Interviewer: The target is the Arp2/3 complex 41 kDa subunit from Rhabditida, possibly just one domain of it.

Target sequence: MVQASVSPPVPHWELGIGSIACHAWNKDRTQIAVSPSNNEIHIFEKSGDCWRSIHILTEHDLLITGIDWAPDTNRIVSCSHDKNAFVWTFDPKQGQWKPELVWIRTKSGSNLCKVVTKRK

Starting antibody Fv, with heavy (HC) and light (LC) chains each numbered sequentially: VH: QVQLQESGPGLVKPSETLSLTCAVSGYPINSRSVLGWIRQPPGKGLEWIGSILSSGTAYYNPSLKSRVTISVDTSKNQFSLKLSSVTAADTAVYYCAGIDERTRSPLNWGQGTLVTVSS VL: QSVLTQPPSVSAAPGQKVTISCSGSSSNIGSNGVSWYQQLPGTAPKRLIYDSSSRPSGIPDRFSGSKSGTSATLGITGLQTGDEADYYCGTDDGDHNLVFGGGTKLEIK

This is the structural model for those sequences.
Amino acid sequence: MVQASVSPPVPHWELGIGSIACHAWNKDRTQIAVSPSNNEIHIFEKSGDCWRSIHILTEHDLLITGIDWAPDTNRIVSCSHDKNAFVWTFDPKQGQWKPELVWIRTKSGSNLCKVVTKRK
Amino acid sequence: QVQLQESGPGLVKPSETLSLTCAVSGYPINSRSVLGWIRQPPGKGLEWIGSILSSGTAYYNPSLKSRVTISVDTSKNQFSLKLSSVTAADTAVYYCAGIDERTRSPLNWGQGTLVTVSS
Amino acid sequence: QSVLTQPPSVSAAPGQKVTISCSGSSSNIGSNGVSWYQQLPGTAPKRLIYDSSSRPSGIPDRFSGSKSGTSATLGITGLQTGDEADYYCGTDDGDHNLVFGGGTKLEIK
Repeated sequence: MVQASVSPPVPHWELGIGSIACHAWNKDRTQIAVSPSNNEIHIFEKSGDCWRSIHILTEHDLLITGIDWAPDTNRIVSCSHDKNAFVWTFDPKQGQWKPELVWIRTKSGSNLCKVVTKRK
Repeated sequence: QVQLQESGPGLVKPSETLSLTCAVSGYPINSRSVLGWIRQPPGKGLEWIGSILSSGTAYYNPSLKSRVTISVDTSKNQFSLKLSSVTAADTAVYYCAGIDERTRSPLNWGQGTLVTVSS
Repeated sequence: QSVLTQPPSVSAAPGQKVTISCSGSSSNIGSNGVSWYQQLPGTAPKRLIYDSSSRPSGIPDRFSGSKSGTSATLGITGLQTGDEADYYCGTDDGDHNLVFGGGTKLEIK
């Protein structure tokens, strides 16, 4: 039984979106970032017994291929088939996630949010 | 319409630092902006010097990396180039450019400014 | 020497067609889209083609681009005297470095 070594299960039915291509939990597991197999990232927050969409992040042009949520900095990293990554920082004054562009190296594969996250 | 304009001294002495500024107009430098410098020695081809993202992350031509600094100032809507320890081989037309972030290709080019390295 | 190899010059008569080649490697052209630039005498370069075969708005369809393996080709049909210029290919080398070919001078005659 391997329940303690893995991320919490994604609550698909409670989020009300279609298939989920990738996801990441924040540090306290109070919020989840998910991409429903498109170019969007949806941030959901648990409120009582329900999940509520509180943000939609829309900077990528193509399918999101990875999401990671850095627990120490509370930054989100997203990667896409558009060969770009964004590092997202929450601006509490505006109540919005603000993106910063990062280029992904193409010779090492179009991939890894974890590689971008380790550099940030 | 995005426009870019280089400015700086047209003559630089050997061993000194070449310093150029590019003013961007028609579009504010934002989180998706990628900005670059390209040079062209007289009668020769194009050479990419480096690019900078609005975050301050810069990528430099490995052959120039030890001598190059590119900076961005979003409050002035400008970015700059410094090239240290210049020689006659650094004589060129210097272009600033807006780089298409989706294709990683220069798109908007300044007019270019000739910088001559001479005693 | 240029990372990307282009012929130094090509020539043709008005109304004819030319192709300009750009040869690279698996890490640059093989992994990334190719752009093409026209540089008229005394002017800054202008992007003709991006992503190997796409034309920006305002570029006539007599300019075309293609890529196969580690090589790219710019095609120009219906040559006009105003097409006399230097032509450069460019791409990402796979490691965030932008690289250009050495340039090809197109002479109309």

Designer: Every structure and binding outcome here is computed, not measured.

Interviewer: The first mutant has tryptophan in place of HC Leu35, which has no steady target contact, and arginine in place of HC Glu101, which rests against target Leu101. What happens?

Designer: Predicted affinity increases, making this the reference. HC Arg101 forms salt bridges with target Glu59 and Asp61, while HC Arg32 loses its bridge to Asp61. A positive charge probably suits that acidic loop, though HC Trp35, still without steady contact, could help indirectly.

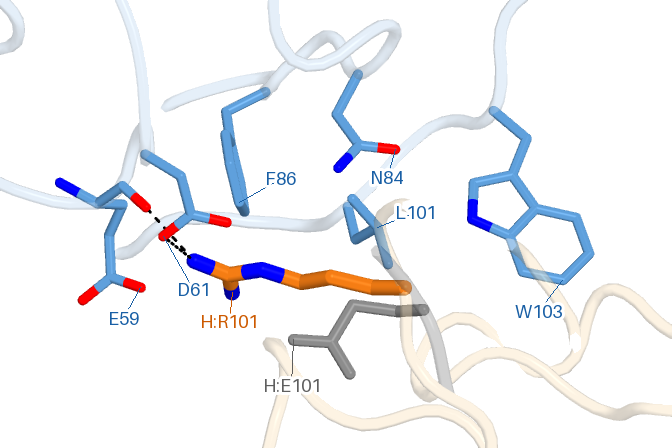
Arginine in place of HC Glu101 near target Glu59, Asp61 and Leu101, with the old side chain gray, the new orange and the target blue. Each close-up shows one of several predicted models, with close polar atoms joined by dashes; only those that persist from model to model count as bonds in the text.

Interviewer: Next come phenylalanine in place of HC Leu53, which touches target Leu101 and Trp103, and glutamate in place of HC Arg102, which touches target Asp82.

Designer: Predicted affinity decreases sharply, and no reliable binding arrangement emerges. The ring may crowd its neighbors, or the glutamate may be repelled by Asp82.

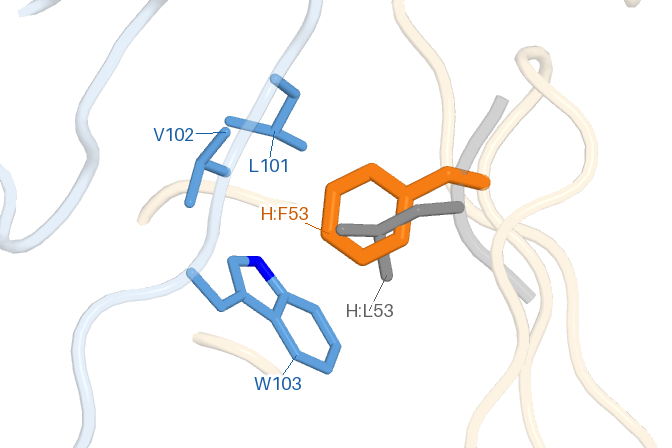
Phenylalanine in place of HC Leu53, laid onto the reference pose beside target Leu101, Val102 and Trp103.

Interviewer: Suppose that phenylalanine comes with arginine in place of HC Ser31 and proline in place of LC Asn32. The serine hydrogen-bonds to the target backbone at Pro99 and Leu101, the asparagine to target Thr106.

Designer: This is computed to be strongly unfavorable, with no dependable pose. Phenylalanine is a suspect again, but either lost polar side chain could matter.

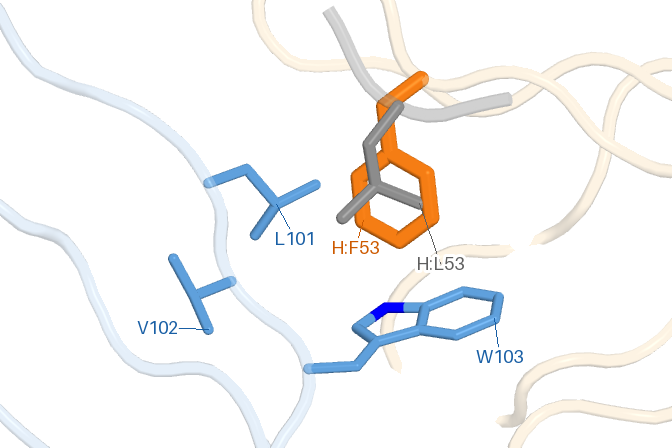
Phenylalanine in place of HC Leu53, with target Leu101, Val102 and Trp103.

Interviewer: What about valine in place of HC Arg102 and tyrosine in place of LC Asn32, which touch target Asp82 and Thr106 respectively?

Designer: Predicted affinity decreases steeply. The antibody cannot be placed with confidence, so contacts offer no explanation, although both mutants replacing this asparagine fare badly.

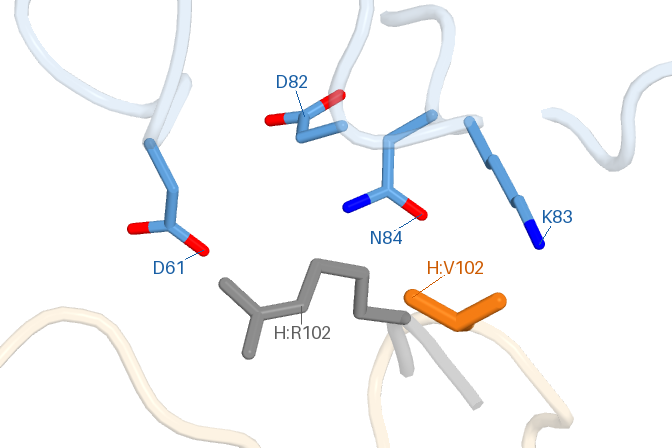
Valine in place of HC Arg102, near target Asp61, Asp82 and Asn84.

Interviewer: Now take tyrosine in place of both HC Arg32, which bridges to target Glu59 and touches Pro99, and HC Leu53, against target Leu101 and Trp103.

Designer: The pair is computed to be very unfavorable, and the pose is unresolved. Losing a salt bridge may hurt. Aromatics at HC 53 also keep accompanying large losses, suggesting limited room, though they never appear alone.

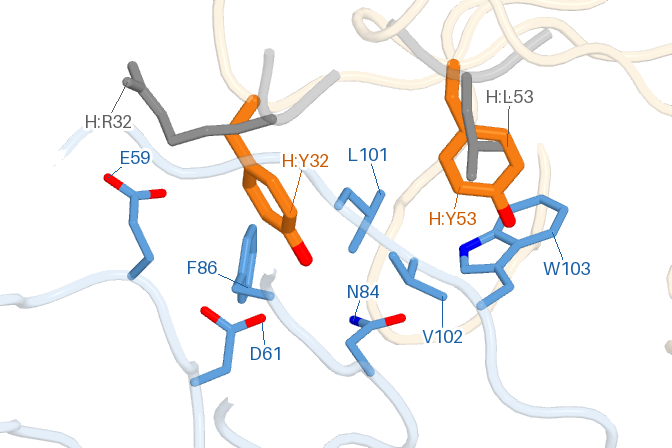
Tyrosines in place of HC Arg32 and Leu53, laid onto the reference pose near target Glu59, Leu101 and Trp103.

Interviewer: And tyrosine in place of HC Ser51, which touches target Trp103, with glutamate in place of LC Gly94, whose backbone bonds to those of target Thr106 and Lys107?

Designer: Predicted affinity is essentially unchanged, so the reference stays. The tyrosine still meets Trp103, while the glutamate only grazes its loop. New hydrogen bonds elsewhere, including one from HC Tyr59 to target Trp103, may offset the lost backbone pairing.

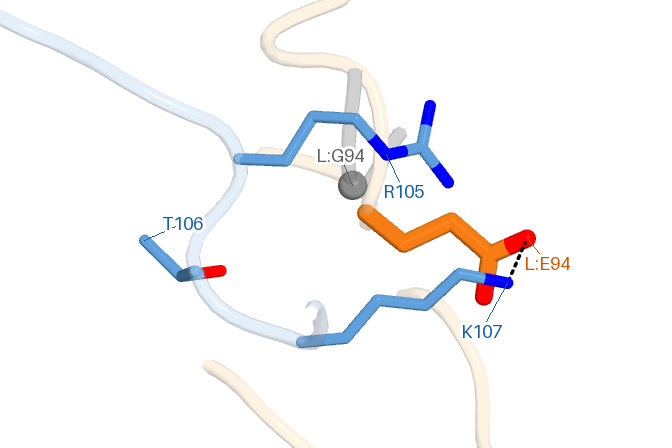
Glutamate in place of LC Gly94, beside target Arg105, Thr106 and Lys107.

Interviewer: Consider threonine in place of HC Ser33, which lacks steady contact, and leucine in place of HC Tyr59, which lies against target Trp103.

Designer: This is computed to be favorable and becomes the reference. The leucine keeps the Trp103 contact, and the threonine makes no lasting one. HC Arg101 gains contacts with target Glu59 and Asn84 but loses a bond to Trp103. The interface may settle better, though neither mutation can be credited alone.

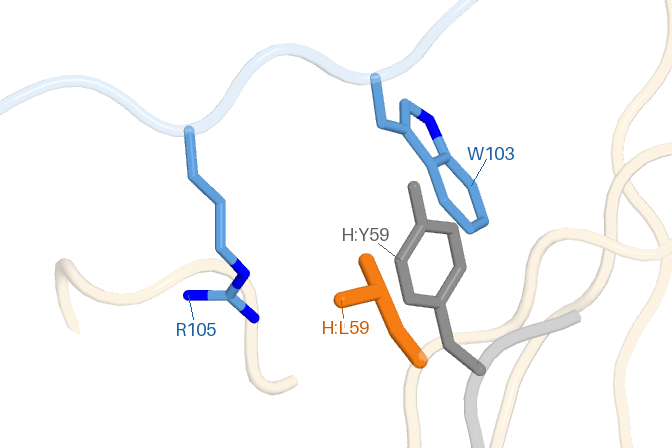
Leucine in place of HC Tyr59, near target Trp103 and Arg105.

Interviewer: Next, tyrosine in place of both HC Val34 and HC Arg101, plus lysine in place of HC Arg102. The valine touches target Trp103, Arg101 bridges to target Glu59 and Asp61, and Arg102 touches target Asp82.

Designer: Predicted affinity decreases. HC Tyr34 keeps the Trp103 contact, and HC Tyr101 lies against target Asn84, Phe86 and Leu101. The lysine bridges to Asp61, but probably cannot make up for the arginine's hold on both acids.

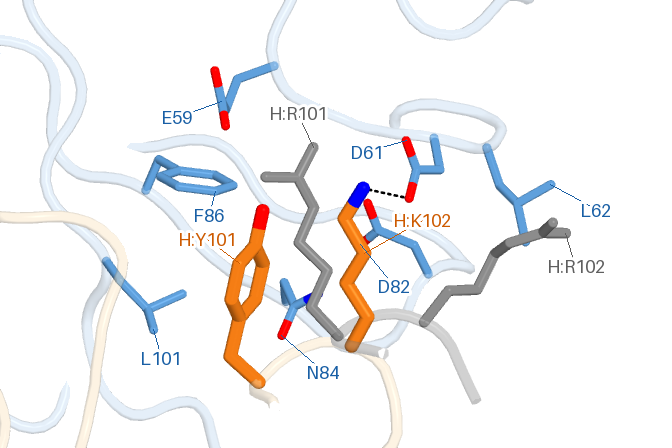
Tyrosine and lysine in place of HC Arg101 and Arg102, near target Glu59, Asp61 and Phe86.

Interviewer: What if those two arginines give way to valine at HC 101 and leucine at HC 102, with lysine in place of HC Ser31, which contacts target Pro99, Glu100 and Leu101?

Designer: Predicted affinity decreases greatly, and no convincing complex forms. Greasy side chains cannot pair with the acidic loop, a plausible cause, although losing the serine may also count.

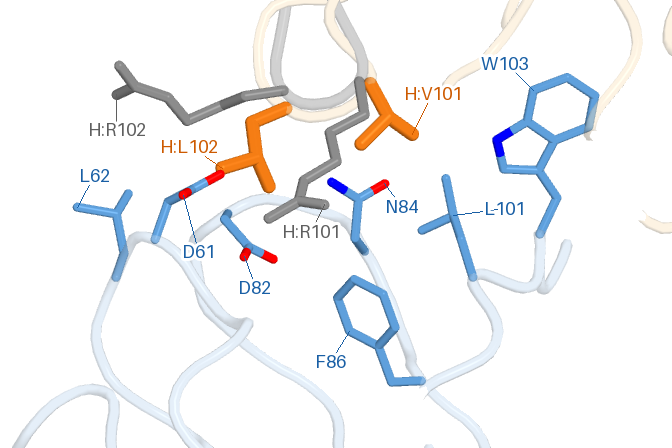
Valine and leucine in place of HC Arg101 and Arg102, laid onto the reference pose near target Asp61, Asp82 and Phe86.

Interviewer: Then there is tyrosine in place of HC Ser55, isoleucine in place of HC Thr57, and serine in place of LC Asn32. In this reference they respectively graze target Glu100, touch Trp103 and hydrogen-bond to Lys83.

Designer: The trio is computed to be highly unfavorable, leaving the pose uncertain. Added bulk in the HC loop could be responsible, as could replacing that asparagine again.

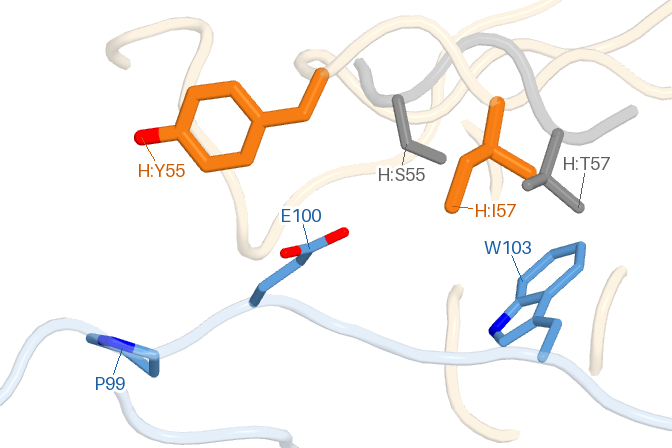
Tyrosine and isoleucine in place of HC Ser55 and Thr57, near target Pro99, Glu100 and Trp103.

Interviewer: At the same HC positions, beside target Glu100 and Trp103, how do aspartate in place of Ser55 and serine in place of Thr57 fare?

Designer: Predicted affinity increases, and both carry forward. HC Ser57 makes hydrogen bonds with target Trp103, and HC Arg104 now leans on that residue too. The aspartate has no steady contact, so the serine's bonds are the likelier, though unproven, explanation.

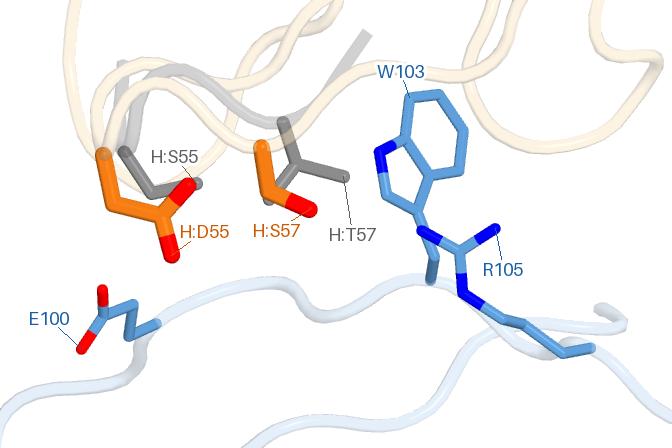
Aspartate and serine in place of HC Ser55 and Thr57, near target Glu100, Trp103 and Arg105.

Interviewer: Now isoleucine in place of HC Val34, valine in place of HC Ile52, and proline in place of LC His96. Val34 touches target Trp103, Ile52 skims it, and the histidine bonds to the target backbone at Ile104 and Thr106.

Designer: The combination is computed to be favorable and becomes the reference. HC Ile34 reaches target Leu101 as well as Trp103, while HC Val52 remains peripheral. Proline gives up the histidine's bonds, but LC Gly94 regains its backbone pairing with target Thr106 and Lys107. Fuller hydrophobic packing or a better-shaped LC loop may explain the gain.

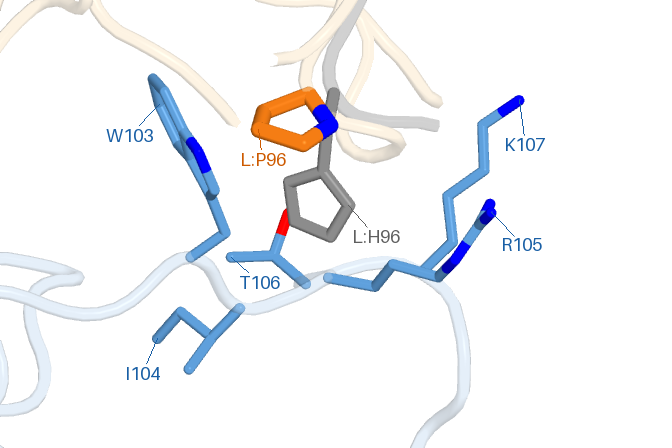
Proline in place of LC His96, beside target Trp103, Ile104 and Thr106.

Interviewer: What of glutamine in place of HC Arg101, still bridging to target Glu59 and Asp61, and phenylalanine in place of HC Arg102, now only brushing target Leu62, Asp82 and Asn84?

Designer: Predicted affinity decreases markedly, with no trustworthy pose. Glutamine is polar but uncharged, so the missing salt bridges are a likely cause.

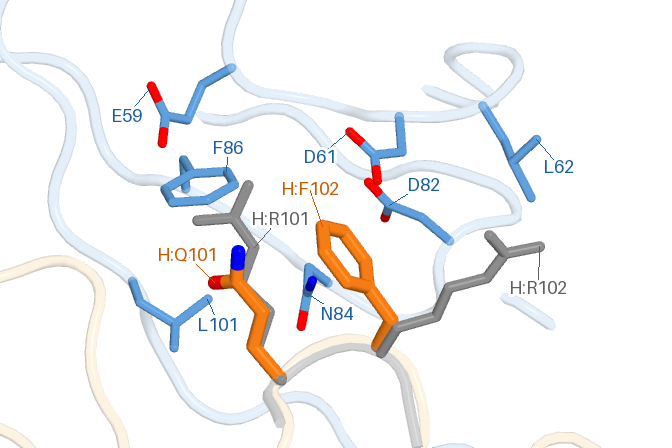
Glutamine and phenylalanine in place of HC Arg101 and Arg102, near target Glu59, Asp61 and Asp82.

Interviewer: And tyrosine in place of that lightly engaged HC Arg102, with glutamate in place of LC Asp95, which bridges to target Arg105 and Lys107?

Designer: Predicted affinity holds about level, so neither is kept. The tyrosine rests on target Leu62 and Asp82, and the glutamate preserves both bridges. HC 102 apparently needs no positive charge here, which points further toward HC 101 as the previous mutant's problem.

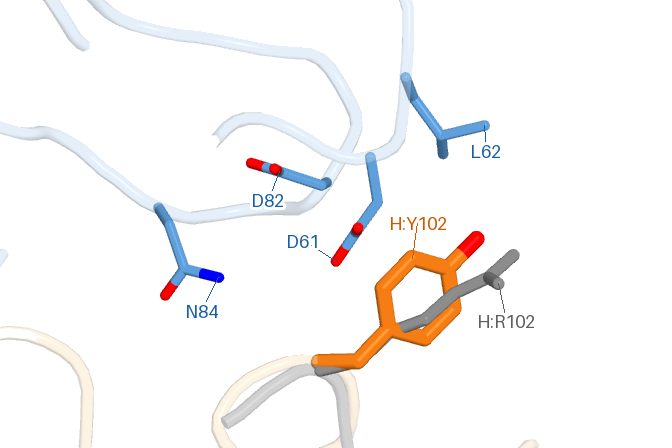
Tyrosine in place of HC Arg102, near target Leu62, Asp82 and Asn84.

Interviewer: Which design comes out best, and what does this target want?

Designer: The best is the reference that introduced LC Pro96. Its predicted affinity is far above the starting design's, and its modelled interface is moderately confident.

Its sequence: VH: QVQLQESGPGLVKPSETLSLTCAVSGYPINSRTIWGWIRQPPGKGLEWIGSVLSDGSALYNPSLKSRVTISVDTSKNQFSLKLSSVTAADTAVYYCAGIDRRTRSPLNWGQGTLVTVSS VL: QSVLTQPPSVSAAPGQKVTISCSGSSSNIGSNGVSWYQQLPGTAPKRLIYDSSSRPSGIPDRFSGSKSGTSATLGITGLQTGDEADYYCGTDDGDPNLVFGGGTKLEIK

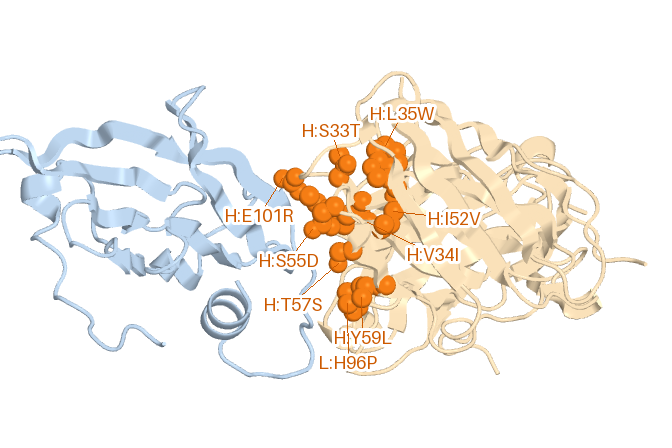
The final complex, with the target pale blue, the antibody pale orange and side chains differing from the start as orange spheres.

Designer: The predictions favor arginine at HC 101, facing target Glu59 and Asp61, supported by HC Arg32. Around target Leu101 and Trp103, they favor moderate aliphatic side chains at HC 34, 53 and 59, with small hydrogen-bonding serines at HC 31 and 57. On the LC, they favor Asn32 near target Lys83, Gly94 for backbone pairing, and an acid at 95 for target Arg105 and Lys107.

They argue against uncharged residues at HC 101, aromatics at HC 53, added bulk at HC 55 and 57, and replacing LC Asn32. Since mutations always come in groups, each of these preferences is an inference.